# Designing an antibody Fv against NirD

The target is the nitrite reductase small subunit NirD from Aliikangiella coralliicola.

Target sequence: MPSENLWTDICDIQDIPPNTGVCAQLNNQQIAIFYLHPEKKLKSIDNFDPIAKASVLSRGIVAEIDGKRVVASPLYKQHFCLDSGRCLQDDEIQVATYQVRMKDNKVQALVIEEEQ

Starting Fv, with each chain numbered sequentially: VH: QVQLVQSGAEVKKTGSSVKVSCKASGYTFNNFIIHWVRQAPGQALEWMGHFDIFEDTTKYNDKFKGRVTLTVDRSMSTAYMELSSLRSEDTAMYYCKTGFGFVAYWGQGTMVTVSS VL: DIVMTQSPDSLAVSLGERATINCKSSQSILLPGLDKDSLTWYQQKPGQPPKLLIYWASYRASGVPDRFSGSGSGTDFTLTISSLQAEDVAVYYCQNSRNGVLTFGQGTKVEIK

In silico complex, binder last:
Amino acid sequence: MPSENLWTDICDIQDIPPNTGVCAQLNNQQIAIFYLHPEKKLKSIDNFDPIAKASVLSRGIVAEIDGKRVVASPLYKQHFCLDSGRCLQDDEIQVATYQVRMKDNKVQALVIEEEQ
Amino acid sequence: QVQLVQSGAEVKKTGSSVKVSCKASGYTFNNFIIHWVRQAPGQALEWMGHFDIFEDTTKYNDKFKGRVTLTVDRSMSTAYMELSSLRSEDTAMYYCKTGFGFVAYWGQGTMVTVSS
Amino acid sequence: DIVMTQSPDSLAVSLGERATINCKSSQSILLPGLDKDSLTWYQQKPGQPPKLLIYWASYRASGVPDRFSGSGSGTDFTLTISSLQAEDVAVYYCQNSRNGVLTFGQGTKVEIK
Repeated sequence: MPSENLWTDICDIQDIPPNTGVCAQLNNQQIAIFYLHPEKKLKSIDNFDPIAKASVLSRGIVAEIDGKRVVASPLYKQHFCLDSGRCLQDDEIQVATYQVRMKDNKVQALVIEEEQ
Repeated sequence: QVQLVQSGAEVKKTGSSVKVSCKASGYTFNNFIIHWVRQAPGQALEWMGHFDIFEDTTKYNDKFKGRVTLTVDRSMSTAYMELSSLRSEDTAMYYCKTGFGFVAYWGQGTMVTVSS
Repeated sequence: DIVMTQSPDSLAVSLGERATINCKSSQSILLPGLDKDSLTWYQQKPGQPPKLLIYWASYRASGVPDRFSGSGSGTDFTLTISSLQAEDVAVYYCQNSRNGVLTFGQGTKVEIK
């Protein structure tokens, strides 16, 4: 799978408060990265909310609905699953998910391919 | 960016089976719901079923009475639709489709011609 | 089962004039917990897969010209082409996607008068 050269440092893990998100620029995309507690897992989706037409998902409220960890958009009521990227209210709508990890107290995001 | 590339045209006899492939490019194949839709010449679009790759579940249009089998090969990022006990009315263009963001991605279509 | 019914089956409109296509669902397709209808409009030209025009009844997809608009709610929906262009000659389909099941209208063929 991906080599170590494809992982980009984003921030220190301490920069992401529990159950909140941060935004980051990853090549041509603005992504949202969430630090879920109590499970202490990182999840990442597009920061762009296609329903609100704004890059706001990192500021959404993290919750659990029907066993799924989700983010509620700050502008509207839609919920996006942090595992699948799907809108819970309409599974024909989804946002991209990104691979993220914690290594040496850094949050890293995987850069698979750069496009121009 | 998502691209769906389908297998080539098929000519089949009644009573046989056909298996159409749909190879996805890009990341997140495992998050897709792949729908299969057919269109007989000059006719409306007709939903056959879907494979939810994330949930690993299927749903079928009862019209086909179990003649449709949907499968995926995750290592090859490829979805398959098999239609058995072919009839002349199964002559149609067969499409795979997925939603991502607010974009509907359609394969180019696979013409299946059934003759006696 | 939700049935999608389009009217008319075909429509001839002069260049630059308004084309109006109706779609009715047999029951509400309002998405629970979201104030949006699961109604999509596609344009299909011969030999091509369908092309997305409108989602959620009224939201224009990226790259779709402003002359295309969708309206309606509940069970009654409308696609409007405000000033028909030659490249708009196609068959138009409405689609419901409630609960992950796709159901299509029978299509409306739009031609130049």

All structures and binding outcomes here are computed, not measured.

## Heavy Y27R and G99S

What follows from heavy Y27R in CDR-H1 and G99S in CDR-H3? The design is predicted to bind more tightly, and both replacements are kept. Tyr27 has no lasting contact, whereas Arg27 reaches target Ile112. Ser99 trades glycine's backbone hydrogen bond with target Gln94 for packing and a hydrogen bond with Glu92, whose carboxylate suits a hydroxyl. Either change could be responsible.

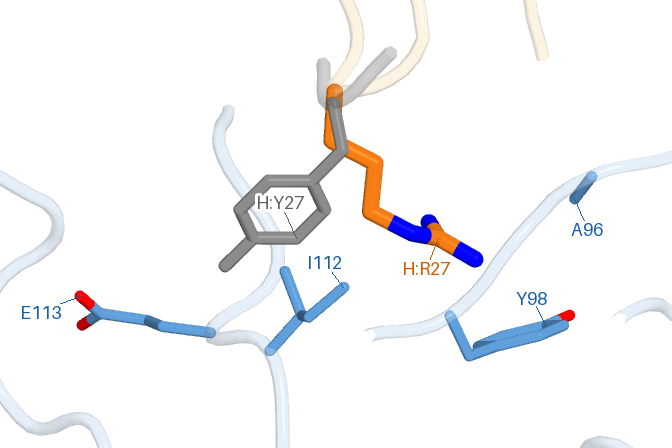
Heavy Y27R near target Ala96, Tyr98, Ile112 and Glu113, with the old side chain gray, the new one orange and the target blue. The close-ups each come from a single predicted structure, whose polar contacts are dashed; the text goes by what most predictions agree on, which may be fewer bonds.

## Heavy F102Y and light S97Y

How do tyrosines fare at heavy 102 and light 97? Predicted affinity holds about level, so neither stays. Phe102 touches target Pro50, Ile51 and Ile93, but Tyr102 retains only Pro50. Light Tyr97 keeps serine's contact with target Glu92 and adds packing and a hydrogen bond with Asp91, while heavy His35 and Ser99 lose their bonds to Glu92. Gains and losses may cancel.

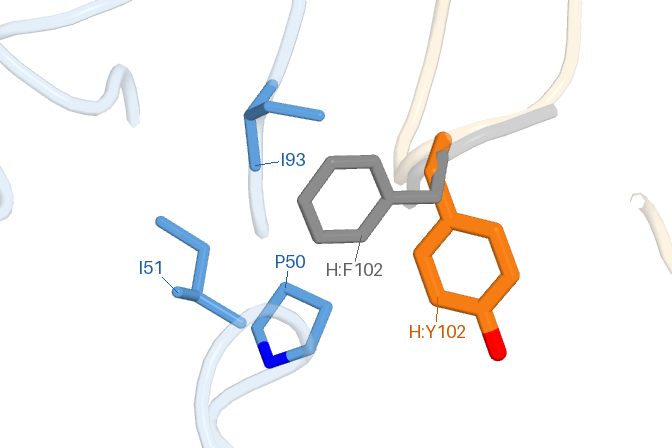
Heavy F102Y beside target Pro50, Ile51 and Ile93.

## Heavy D52G and light L31F

What about heavy D52G in CDR-H2 with light L31F in CDR-L1? The pair is expected to hurt and is dropped. Glycine gives up Asp52's salt bridge to target Arg86, although heavy Glu55 forms one instead. Light Phe31 adds target Gln89 to leucine's contact with Asp90. These gains may not make up for the original charge pair.

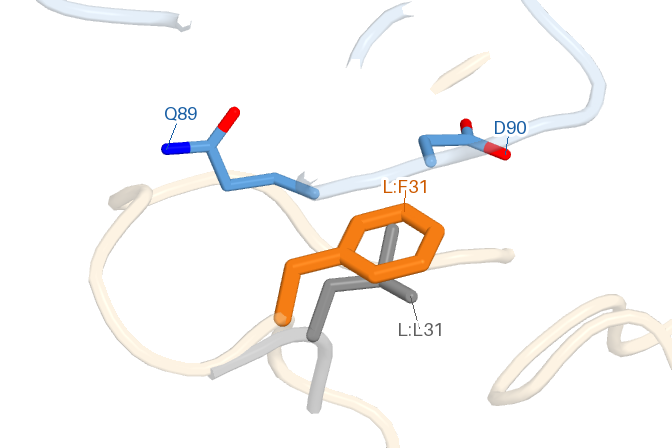
Light L31F beside target Gln89 and Asp90.

## Heavy N31D and light Y55A

Where do heavy N31D and the light framework replacement Y55A lead? The design comes out behind in the prediction and is set aside. Asn31 rests on target Ser84 and hydrogen-bonds to Thr97 and, through backbone, to Arg86 and Gln94. Aspartate engages Thr97 further but loses Ser84 and Gln94. Light Ala55 gives up only a faint contact with target Lys53. Heavy Phe100 also slips off target Val95 and Ala96, suggesting a wider disturbance.

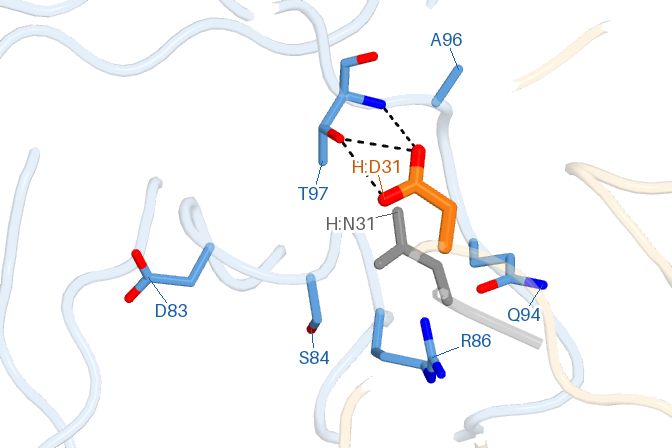
Heavy N31D among target Asp83, Ser84, Arg86, Gln94, Ala96 and Thr97.

## Heavy T28N and F102L

What do heavy T28N and F102L bring? Predicted affinity rises, and both join the best design so far. Thr28 has no stable partner, but Asn28 lies against target Ala96 and hydrogen-bonds to the Thr97 backbone. Leu102 covers target Pro50, Ile51 and Ile93 as phenylalanine does, so this hydrophobic patch apparently needs no ring. Neither replacement is tested alone.

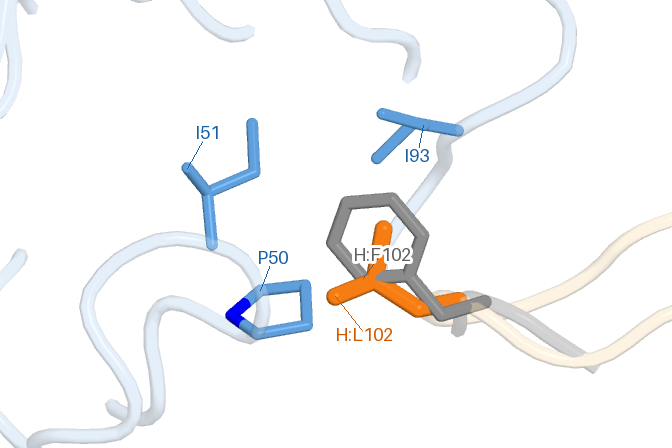
Heavy F102L against target Pro50, Ile51 and Ile93.

## Heavy N31G and F100W

How does heavy N31G go with F100W? The design is predicted to bind much more weakly, and both are discarded. Gly31 keeps the backbone bonds but has no side chain for target Ser84 or Thr97, and heavy Asn28 loses its hold on Ala96 and Thr97. Trp100 touches target Gln94, Val95 and Ala96 just as phenylalanine does. The visible damage lies in CDR-H1, though the larger ring could contribute.

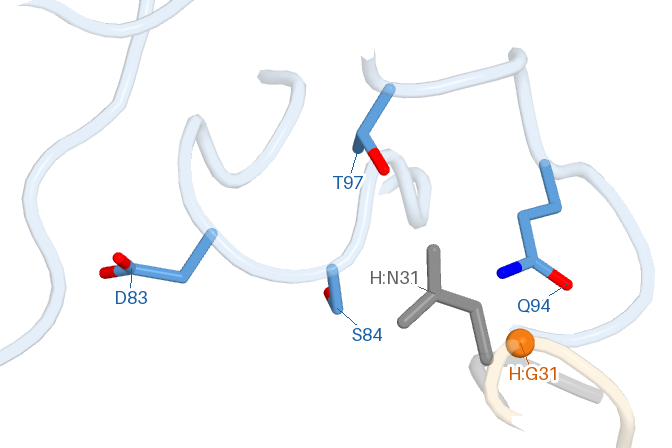
Heavy N31G with target Asp83, Ser84, Gln94 and Thr97.

## Light G33K and S97N

Do light G33K and S97N alter the picture? The prediction is essentially unchanged, and neither is adopted. Gly33 grazes target Gln89, and Lys33 merely grazes Lys77. Asn97 stays against target Glu92 and gains a hydrogen bond to Asp91, but heavy His35 loses its bond to Glu92. As with tyrosine here, one polar contact seems to be traded for another.

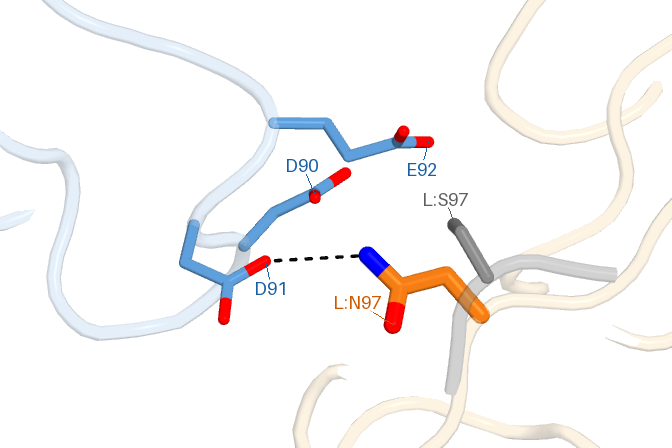
Light S97N near target Asp90, Asp91 and Glu92.

## Heavy F54P and L102W

What happens with heavy F54P and L102W? Predicted affinity falls sharply, so the pair is dropped. Phe54 spans target Asp83 and Ser84, while proline reaches only Ser84. Trp102 keeps target Pro50 and Ile51 but loses Ile93, and heavy Asn31 loses its backbone bond to Arg86. Proline may distort CDR-H2, or tryptophan may be too bulky for the patch.

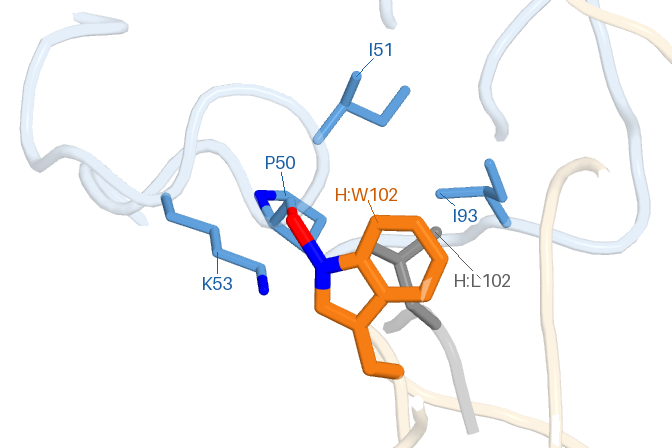
Heavy L102W with target Pro50, Ile51, Lys53 and Ile93.

## Heavy N31K and light L31I

And heavy N31K with light L31I? Together they are expected to hurt, and neither is retained. Lys31 gains a hydrogen bond to the target's Asp83 backbone but loses asparagine's bond to Thr97, and heavy Asn28 detaches from Ala96 and Thr97. Light Ile31 keeps target Asp90 and adds Gln89. Asparagine probably fits heavy 31 better, though every alternative there comes with a second replacement.

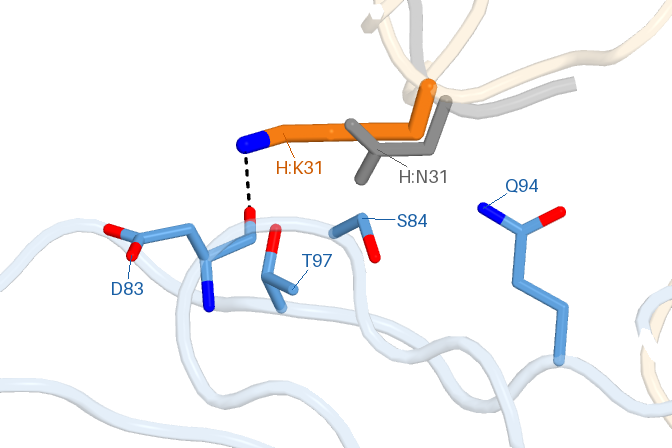
Heavy N31K with target Asp83, Ser84, Gln94 and Thr97.

## Heavy I33V and S99D

What is the effect of heavy I33V and S99D? The design is predicted to bind more weakly and goes no further. Ile33 lies against target Arg86 and Asp91, whereas the shorter valine only brushes Arg86 and Gln94. Asp99 replaces serine's hydrogen bond to target Glu92 with a nearby negative charge. Repulsion and lost packing are both plausible costs.

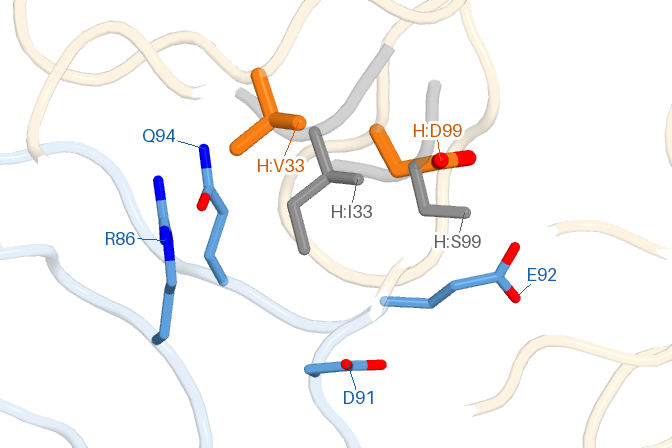
Heavy S99D and I33V near target Arg86, Asp91, Glu92 and Gln94.

## Heavy S99D and light L31I

What if heavy S99D is paired with light L31I? This step comes out far behind in the prediction and is abandoned. Asp99 makes a backbone bond to target Gln94 but again faces Glu92 with like charge, and heavy Asn28 and Ile33 lose contacts. Light Ile31 touches target Asp90 as leucine does. Repulsion fits both aspartate results, although the contacts do not clearly explain their different sizes.

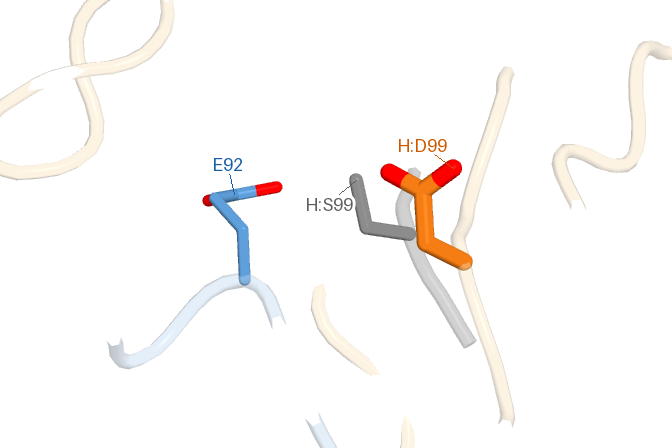
Heavy S99D beside target Glu92.

## Heavy I33T and S99G

How do heavy I33T and S99G compare? Predicted affinity barely moves, and the best design so far stands. Thr33 exchanges packing on target Arg86 and Asp91 for a hydrogen bond to Arg86. Gly99 loses serine's bond to target Glu92 and scarcely reaches it. Unless threonine compensates, avoiding an acid at heavy 99 may matter more than having a hydroxyl.

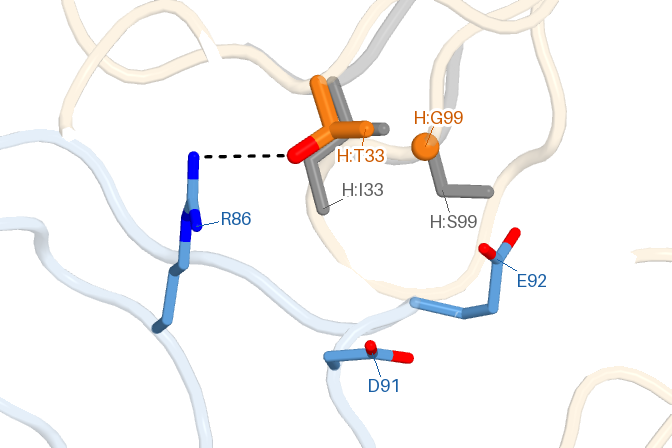
Heavy I33T and S99G near target Arg86, Asp91 and Glu92.

## Heavy D52G and F100P

What comes of heavy D52G with F100P? The pair is expected to hurt badly and is left out. Asp52's salt bridge to target Arg86 disappears again, with heavy Glu55 stepping in. Pro100 keeps target Gln94 but leaves Val95 and Ala96 uncovered. The drop exceeds the earlier one with D52G, hinting that the lost ring or proline's rigid backbone adds a cost.

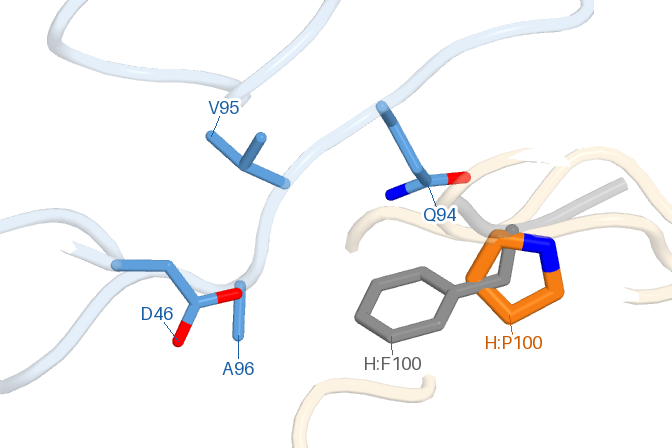
Heavy F100P with target Asp46, Gln94, Val95 and Ala96.

## Light Y55R and A61Q

What do light Y55R in the framework and A61Q in CDR-L2 do? The design comes out ahead in the prediction, and both are carried forward. Tyr55 now has no lasting contact, while Arg55 lies against target Ile93, and its charge may suit this acidic region. Neither Ala61 nor Gln61 engages the target. Light Tyr59 gains packing and a hydrogen bond with target Lys53, perhaps helping offset the bonds that heavy Asn28 and His35 lose to Thr97 and Glu92.

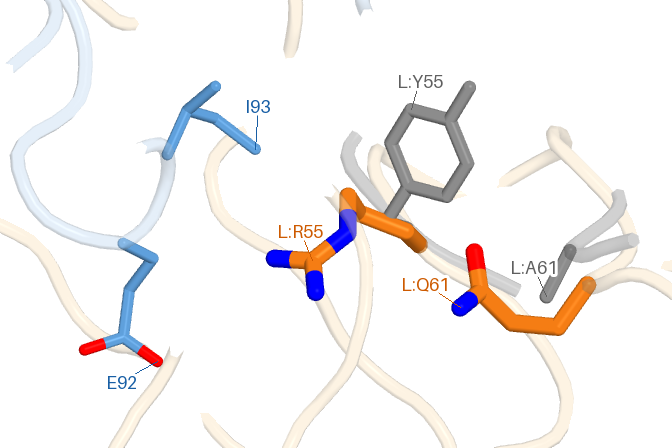
Light Y55R and A61Q, shown with target Glu92 and Ile93.

## Heavy F32W and I53D

How does the design respond to heavy F32W and I53D? Predicted affinity falls, and neither is kept. Old and new side chains alike only skim target Arg86, and Asp53 forms no salt bridge with it. The cost may be indirect: heavy Arg27 loses its contacts with target Tyr98 and the Thr97 backbone, and heavy Asn28 leaves Ala96.

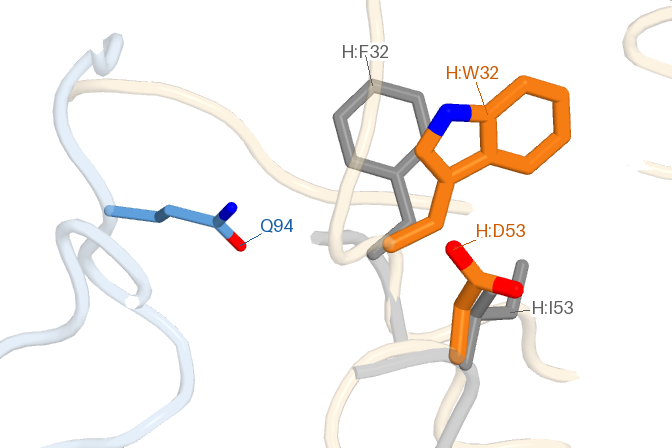
Heavy F32W and I53D, shown with target Gln94.

## The resulting design

The best design overall carries heavy Y27R, T28N, G99S and F102L with light Y55R and A61Q. It is predicted to bind far more tightly than the start, with a confidently modelled interface.

Final sequence: VH: QVQLVQSGAEVKKTGSSVKVSCKASGRNFNNFIIHWVRQAPGQALEWMGHFDIFEDTTKYNDKFKGRVTLTVDRSMSTAYMELSSLRSEDTAMYYCKTSFGLVAYWGQGTMVTVSS VL: DIVMTQSPDSLAVSLGERATINCKSSQSILLPGLDKDSLTWYQQKPGQPPKLLIRWASYRQSGVPDRFSGSGSGTDFTLTISSLQAEDVAVYYCQNSRNGVLTFGQGTKVEIK

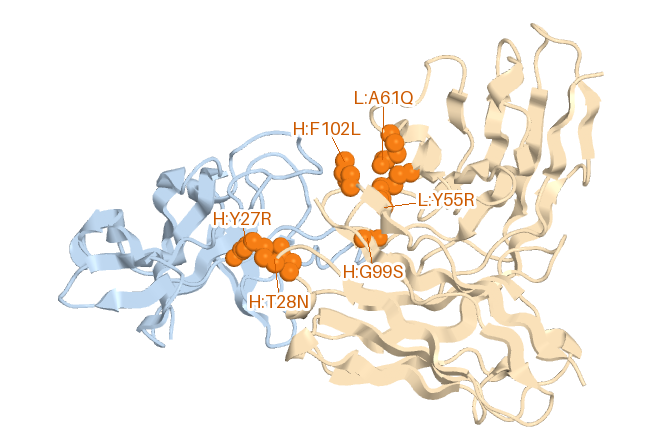
The whole final complex, with the target pale blue, the binder pale orange and side chains that differ from the start as orange spheres.

## What NirD wants from a binder

The predictions favor a binder centred on the target's stretch from Asp90 to Tyr98, with Arg86 nearby. Target Glu92 suits a positive partner, heavy Lys97, and a small neutral residue at heavy 99. Target Arg86 pairs with an acid at heavy 52. Heavy Phe100 covers target Gln94 to Ala96, while heavy Gly101 bonds to the Gln94 backbone.

In CDR-H1, the favored designs have Arg27, Asn28 and Asn31 along target Ala96 to Tyr98. Heavy Phe54 covers target Asp83 and Ser84, and a medium-sized hydrophobic residue at heavy 102 meets Pro50 and Ile93. Light Arg55 and Trp56 also rest on target Ile93, and light Tyr59 meets Lys53.

Since replacements come in pairs, individual blame is uncertain. Still, the predictions argue against an acid at heavy 99, glycine at heavy 52, proline at heavy 54 or 100, tryptophan at heavy 102, and changes that displace heavy Asn31 or loosen its loop.